Side-chain replacements in a minibinder against a DUF4359 protein

The target is a DUF4359 domain-containing protein from Cyanobacteriota.

Target sequence: MILDLPDVVRFLTPMNFRASVVLSLLACGTTVWGIDAMVAPIAVQAYTSRIEVMLDRAPNETYDGLVRRAELVARTAAQRGFDRDLLASEVSVVVVGRNGGMAAPVVTLWVSRSQWQSRPETRRWATYYRNAAPLIGF

Starting binder sequence: GVEEVYFTAESLRELQELPGGEPPMRVVRLRRKDGSTEDVAVPVLPDGRLLLFEDPDVVEVTEQPLPPAQ

Binding has not been measured; every structure and outcome here is a computed prediction.

(1) Q: The binder's loop residue D55 has no steady contact with the target. Is D55→F predicted to make the starting design a better binder?
A: No, it is predicted to be much the same. F55 rests against target M54 and the pose shifts, with binder L12 trading target V94 for W110 and binder M25 leaving target N131. The gains and losses may cancel. The starting design remains the incumbent, the best so far.

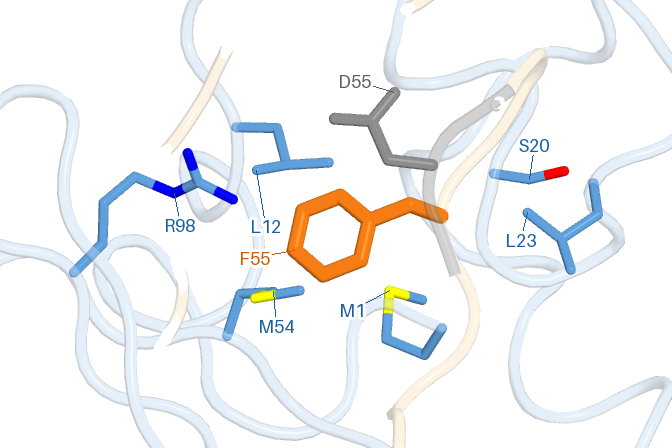
D55→F near target M54 and R98, with the old side chain gray, the new one orange and target residues blue. Dashes in these pictures mark polar contacts in a single prediction; a bond that most other predictions lack is treated as absent in the text.

(2) Q: Binder E22, in a loop, lies against target Y128 and R130, forming a salt bridge with R130 and a hydrogen bond to its backbone. Binder M25, in strand 2, touches target P105, Y129, N131 and A132. Is E22→P + M25→Y modelled as a stronger or weaker binder than the incumbent?
A: Far weaker in the model, and it is dropped. No reliable pose emerges, so contacts cannot explain the result or single out either replacement.

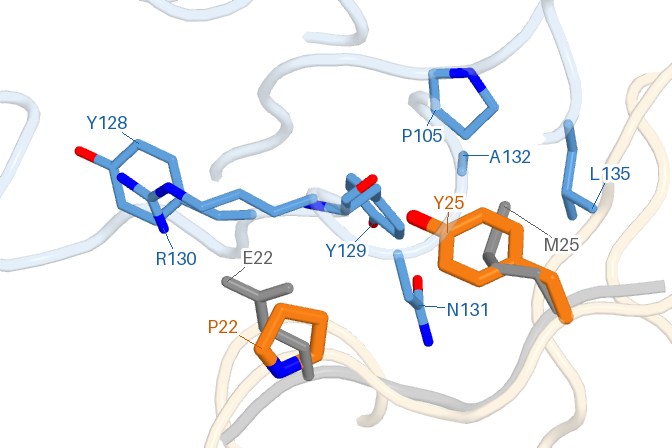
E22→P + M25→Y laid onto the earlier pose, beside target P105, Y128, Y129, R130 and N131.

(3) Q: Binder E38, in strand 3, only grazes target R98, G101 and A103. Is E38→L predicted to strengthen or weaken binding?
A: It is predicted to strengthen it, and this candidate becomes the incumbent. L38 settles against target R98, G101, M102 and A103. The pose shifts, parting binder M25 from target N131 and binder F53 from target P105. Leucine probably covers this patch, including the hydrocarbon stem of R98, better than a carboxylate that prefers water.

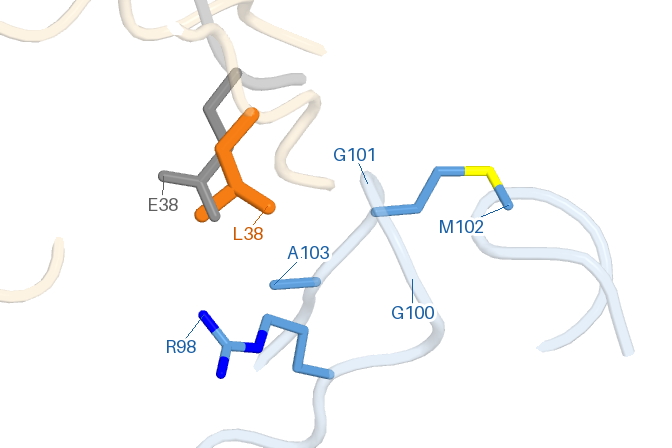
E38→L with target R98, G100, G101, M102 and A103.

(4) Q: Binder Q16, in the helix, hydrogen-bonds to the backbone of target W110 and W125. Binder E4 in strand 1 and A69 in the tail make no lasting target contact. Predict the direction in which E4→L + Q16→R + A69→P shifts affinity.
A: Upward; predicted affinity rises, and all three replacements are carried forward. R16 keeps the bond to target W110, loses the one to W125 and lies against W110, while binder M25 gains target L135. L4 and P69 stay off the interface. Arginine's long side chain may suit the tryptophan surface, but its effect cannot be separated from the other two.

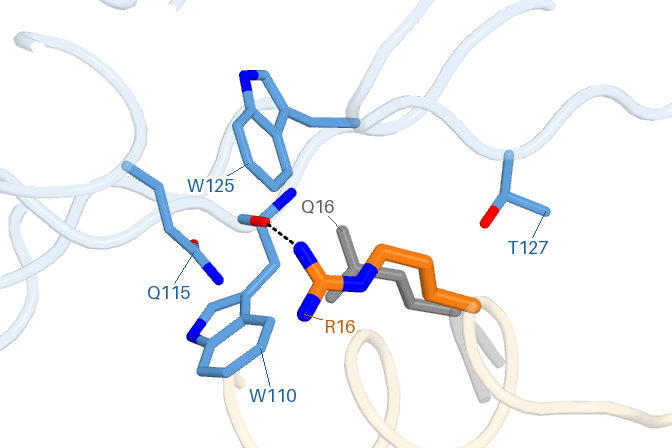
Q16→R with target W110, Q115, W125 and T127.

(5) Q: The binder's helical R13 touches target W110, and its strand 3 residue V40 touches target A103. Binder E22 now lies along target Y128, Y129 and R130, hydrogen-bonding to the backbone of R130 and N131. Is R13→I + E22→D + V40→L expected to make a better binder?
A: No, a worse one is expected, so the incumbent stays. I13 and L40 keep the same partners, and D22 keeps the hydrogen bonds but moves from target Y128 toward N131. In the shifted pose, binder L12 loses target S92. These modest changes do not clearly explain the decline.

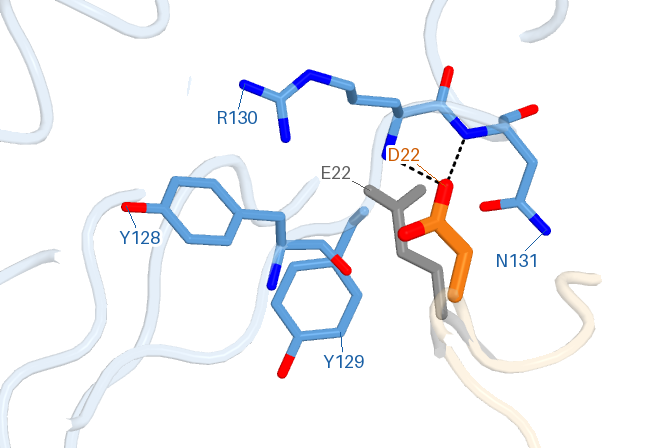
E22→D beside target Y128 to N131, with the old binder laid onto the new pose.

(6) Q: Binder A41, in strand 3, pairs backbone to backbone with target A103 and touches L135, while binder E22 holds the target's Y128 to N131 stretch. Is E22→V + A41→W modelled as a stronger or weaker binder than the incumbent?
A: Much weaker in the model, and it is discarded. V22 touches only target N131, without hydrogen bonds. W41 keeps alanine's contacts and adds target M102 and a bond to the L135 backbone. However, the pose shifts: binder M25 loses target Y129 and A132, and binder V27 loses L135. The bulky ring may push strand 2 away, though the losses at position 22 could also matter.

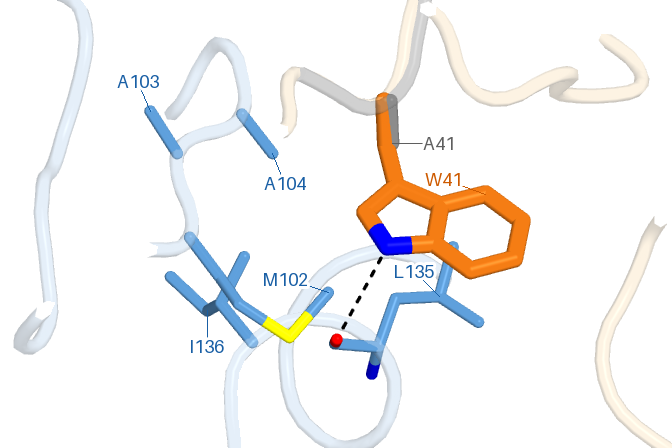
A41→W beside target M102, A103 and L135, with the old binder laid onto the new pose.

(7) Q: Binder V27, in strand 2, rests on target L135; binder L51, in strand 4, has no steady target partner. Is V27→F + L51→V predicted to strengthen or weaken binding?
A: It is predicted to strengthen it, and both replacements join the incumbent. F27 only brushes target L135, V51 stays off the interface, and binder F7 gains target T108. The direct contacts explain little; the pair may instead repack the binder's own fold.

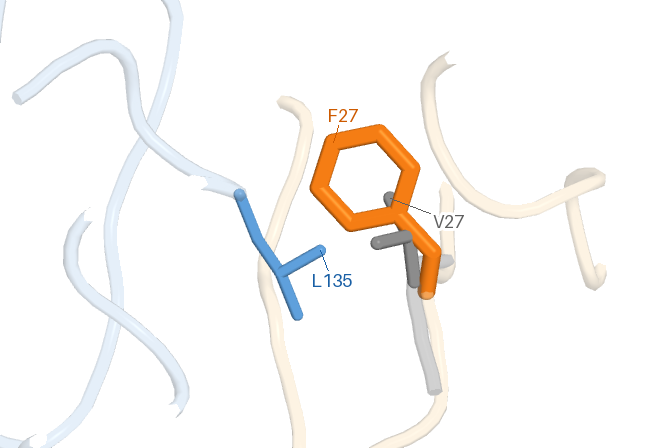
V27→F with target L135.

(8) Q: Binder M25 now touches target P105, A132 and L135. The binder's loop residue E54 forms a salt bridge with target R50 and a backbone hydrogen bond to the like-charged target E52. Predict the direction in which M25→Y + E54→L shifts affinity.
A: Neither direction; predicted affinity is about unchanged, and the incumbent stands. In a shifted pose, Y25 exchanges target P105 for Y129 and N131. L54 keeps the backbone bond but sheds both the salt bridge and the repulsion, which may offset each other. Since tyrosine is tolerated here, proline becomes the likelier culprit in candidate 2.

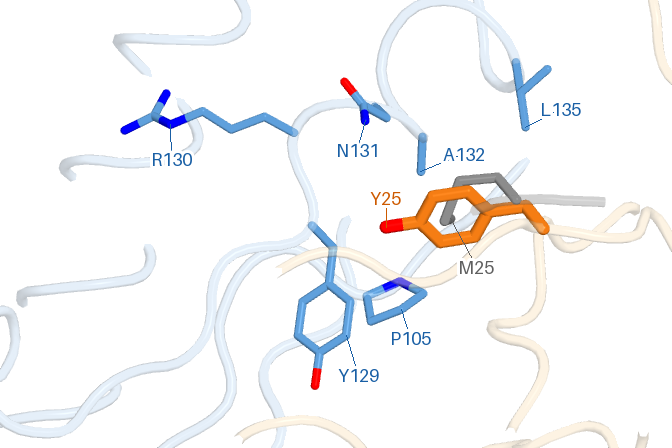
M25→Y with target P105, Y129, N131, A132 and L135.

(9) Q: Binder D39, in strand 3, pairs its backbone with that of target G101 and A103. Is D39→Y predicted to make a better binder?
A: No, the prediction is essentially no different, and D39 stays. Y39 makes the same bonds, presumably because this pairing depends little on the side chain.

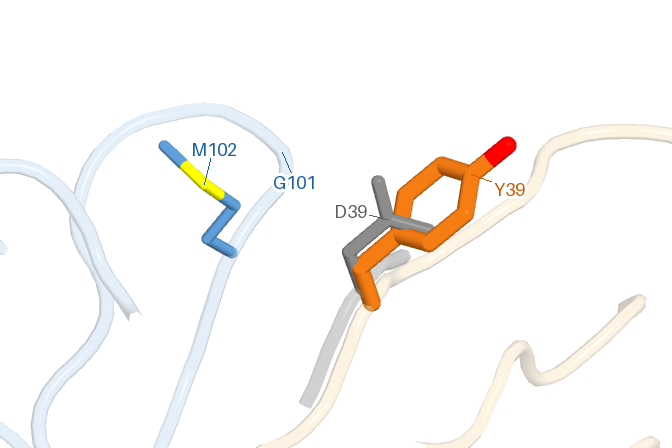
D39→Y with target G101 and M102.

(10) Q: In the binder's loops, F7 covers target V94, P105 and T108 and bonds through its backbone to R50, while F53 covers target M54 and V96. The binder's helical L15 skims target T127 and Y129. Is F7→L + L15→R + F53→N modelled as a stronger or weaker binder than the incumbent?
A: Far weaker in the model, and it is set aside. The pose moves, L7 merely grazes target R50, and R15 finds no steady partner. N53 turns to target E52, touching it and forming a hydrogen bond. Losing aromatic cover over the target's nonpolar strand surface is a plausible cause, though no replacement is isolated.

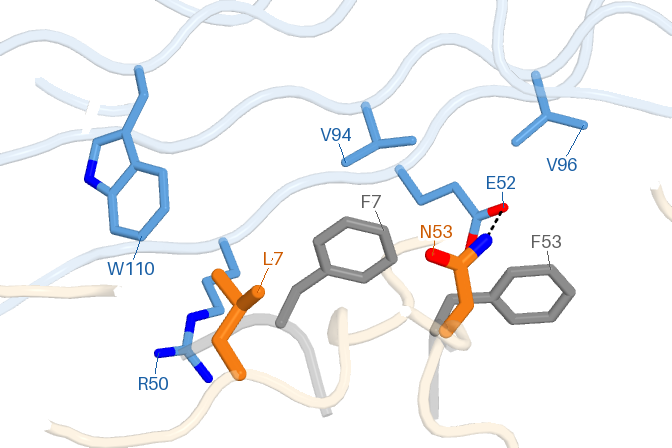
F7→L + F53→N near target R50, E52, V94 and V96, with the old binder laid onto the new pose.

(11) Q: Binder R16 lies against target W110 and bonds to its backbone. Binder V40 touches target A103, and binder A41 pairs with A103 and touches target L135. Is R16→K + V40→I + A41→K predicted to strengthen or weaken binding?
A: It is predicted to weaken it greatly, so the incumbent remains. There is no dependable pose to inspect. A41→K is the least conservative replacement, and a long, charged chain may fit poorly beside target L135, but the others may contribute.

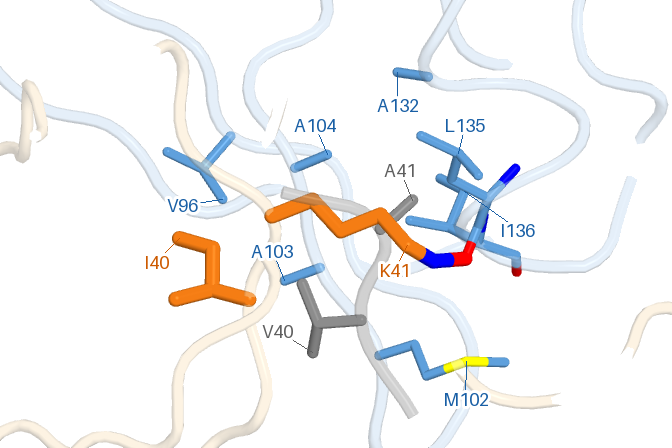
V40→I + A41→K with target M102, A103, L135 and I136.

(12) Q: Binder E10, in the helix, has no persistent target contact. Predict the direction in which E10→M shifts affinity.
A: Neither direction; computed affinity holds about level, and E10 is retained. M10 also fails to engage the target, which probably explains the tie. Binder R32 moves away from the like-charged target R98 without evident benefit.

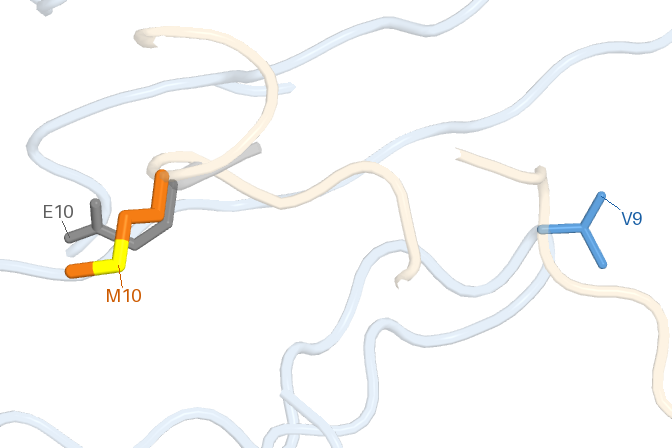
E10→M with target V9.

(13) Q: Binder F27 lightly touches target L135. Is F27→E expected to make a better binder?
A: No, a worse one is expected, and F27 stays. E27 touches L135 just as lightly, but binder L66 loses that residue and binder E22 loses its bond to the target's N131 backbone. A charge here may disturb nonpolar packing that positions other parts of the binder.

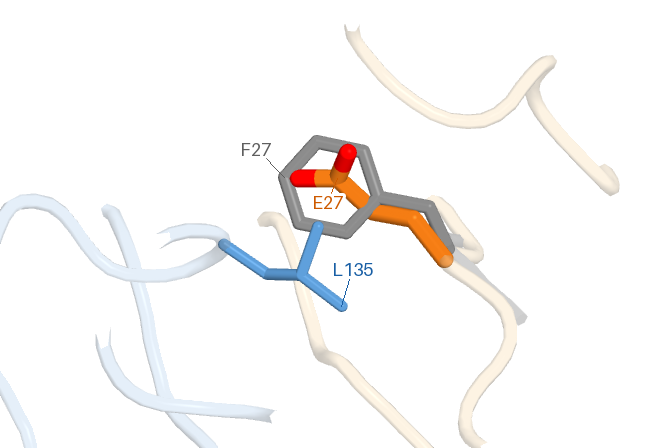
F27→E with target L135.

(14) Q: Binder L15 sits at the fringe of target T127 and Y129, and binder D39 pairs with target G101 and A103. Is L15→E + D39→L modelled as a stronger or weaker binder than the incumbent?
A: Much weaker in the model, and it is not kept. E15 touches and hydrogen-bonds to target Y129, and L39 keeps the pairing and adds target M102. Despite further gains elsewhere, binder M25 loses target A132 and binder P67 loses target L135. Since position 39 accepts tyrosine, partly burying a charge at 15 is the likelier cost, though this is not tested alone.

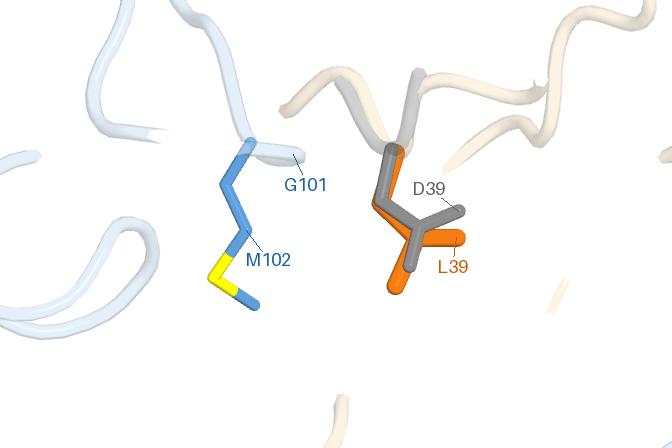
D39→L beside target G101 and M102, with the old binder laid onto the new pose.

(15) Q: Binder L15 has only glancing contact with target T127 and Y129. Is L15→M predicted to strengthen or weaken binding?
A: Neither; predicted binding stays about the same, and L15 remains. M15 rests more fully on target Y129, but either nonpolar side chain seems to serve.

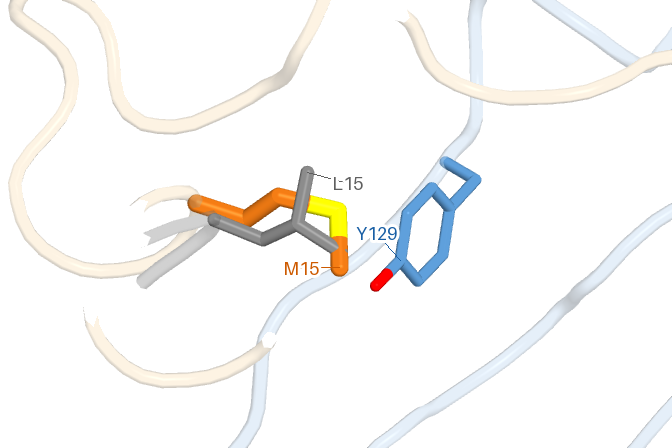
L15→M with target Y129.

(16) Q: Binder E22 lies against target Y128, Y129 and R130 and bonds to the backbone of R130 and N131. Predict the direction in which E22→F shifts affinity.
A: Neither direction; predicted affinity is about unchanged, and E22 is kept. F22 spreads across target Y128 to N131 without the hydrogen bonds, and binder M25 loses target A132. Broad aromatic contact may compensate for the missing bonds.

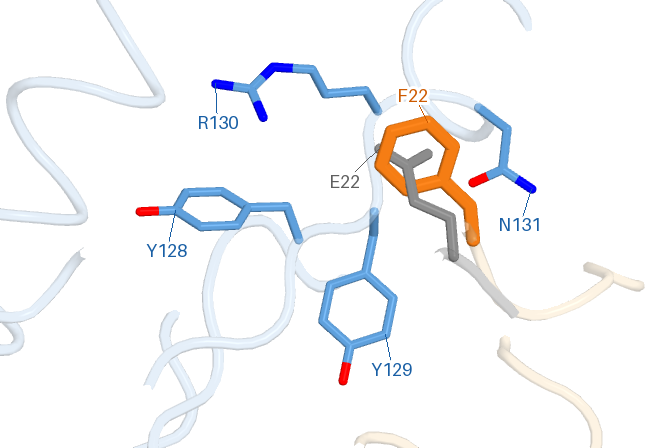
E22→F with target Y128, Y129, R130 and N131.

The best design overall carries E4→L + Q16→R + V27→F + E38→L + L51→V + A69→P. It is predicted to bind far better than the start, with a confidently modelled interface.

Final binder sequence: GVELVYFTAESLRELRELPGGEPPMRFVRLRRKDGSTLDVAVPVLPDGRLVLFEDPDVVEVTEQPLPPPQ

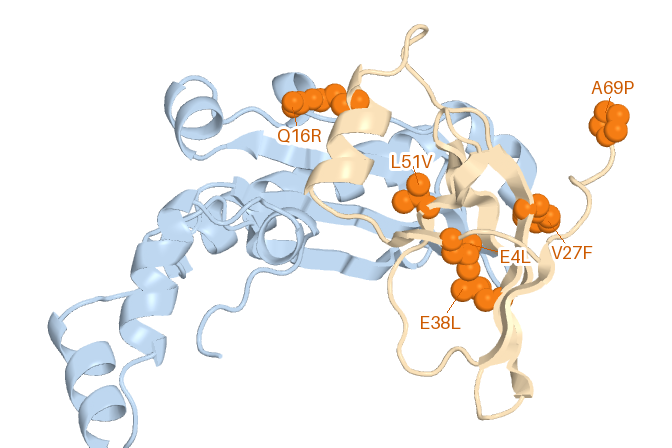
The final complex, with the target pale blue, the binder pale orange and side chains that differ from the start as orange spheres.

For this target, the predictions favor nonpolar cover over its strands: binder F7 on target V94, P105 and T108, binder F53 on target M54 and V96, and binder L12 on target S92, V94, T108 and W110. The binder's A9, R13 and R16 also gather around that tryptophan. Binder positions 39 and 41 supply backbone pairing with target G101 and A103, and the neighboring L38 is the only replacement predicted to help on its own.

Elsewhere on the binder, the predictions favor a small residue at 41, nonpolar residues at 15 and 27, and either a hydrogen-bonding glutamate or a broad phenylalanine at 22. They argue against glutamate at 27. Less certainly, because these replacements come in combinations, they also argue against bulk or charge at 41, charge at 15, proline or short side chains at 22, and removing the rings at 7 and 53.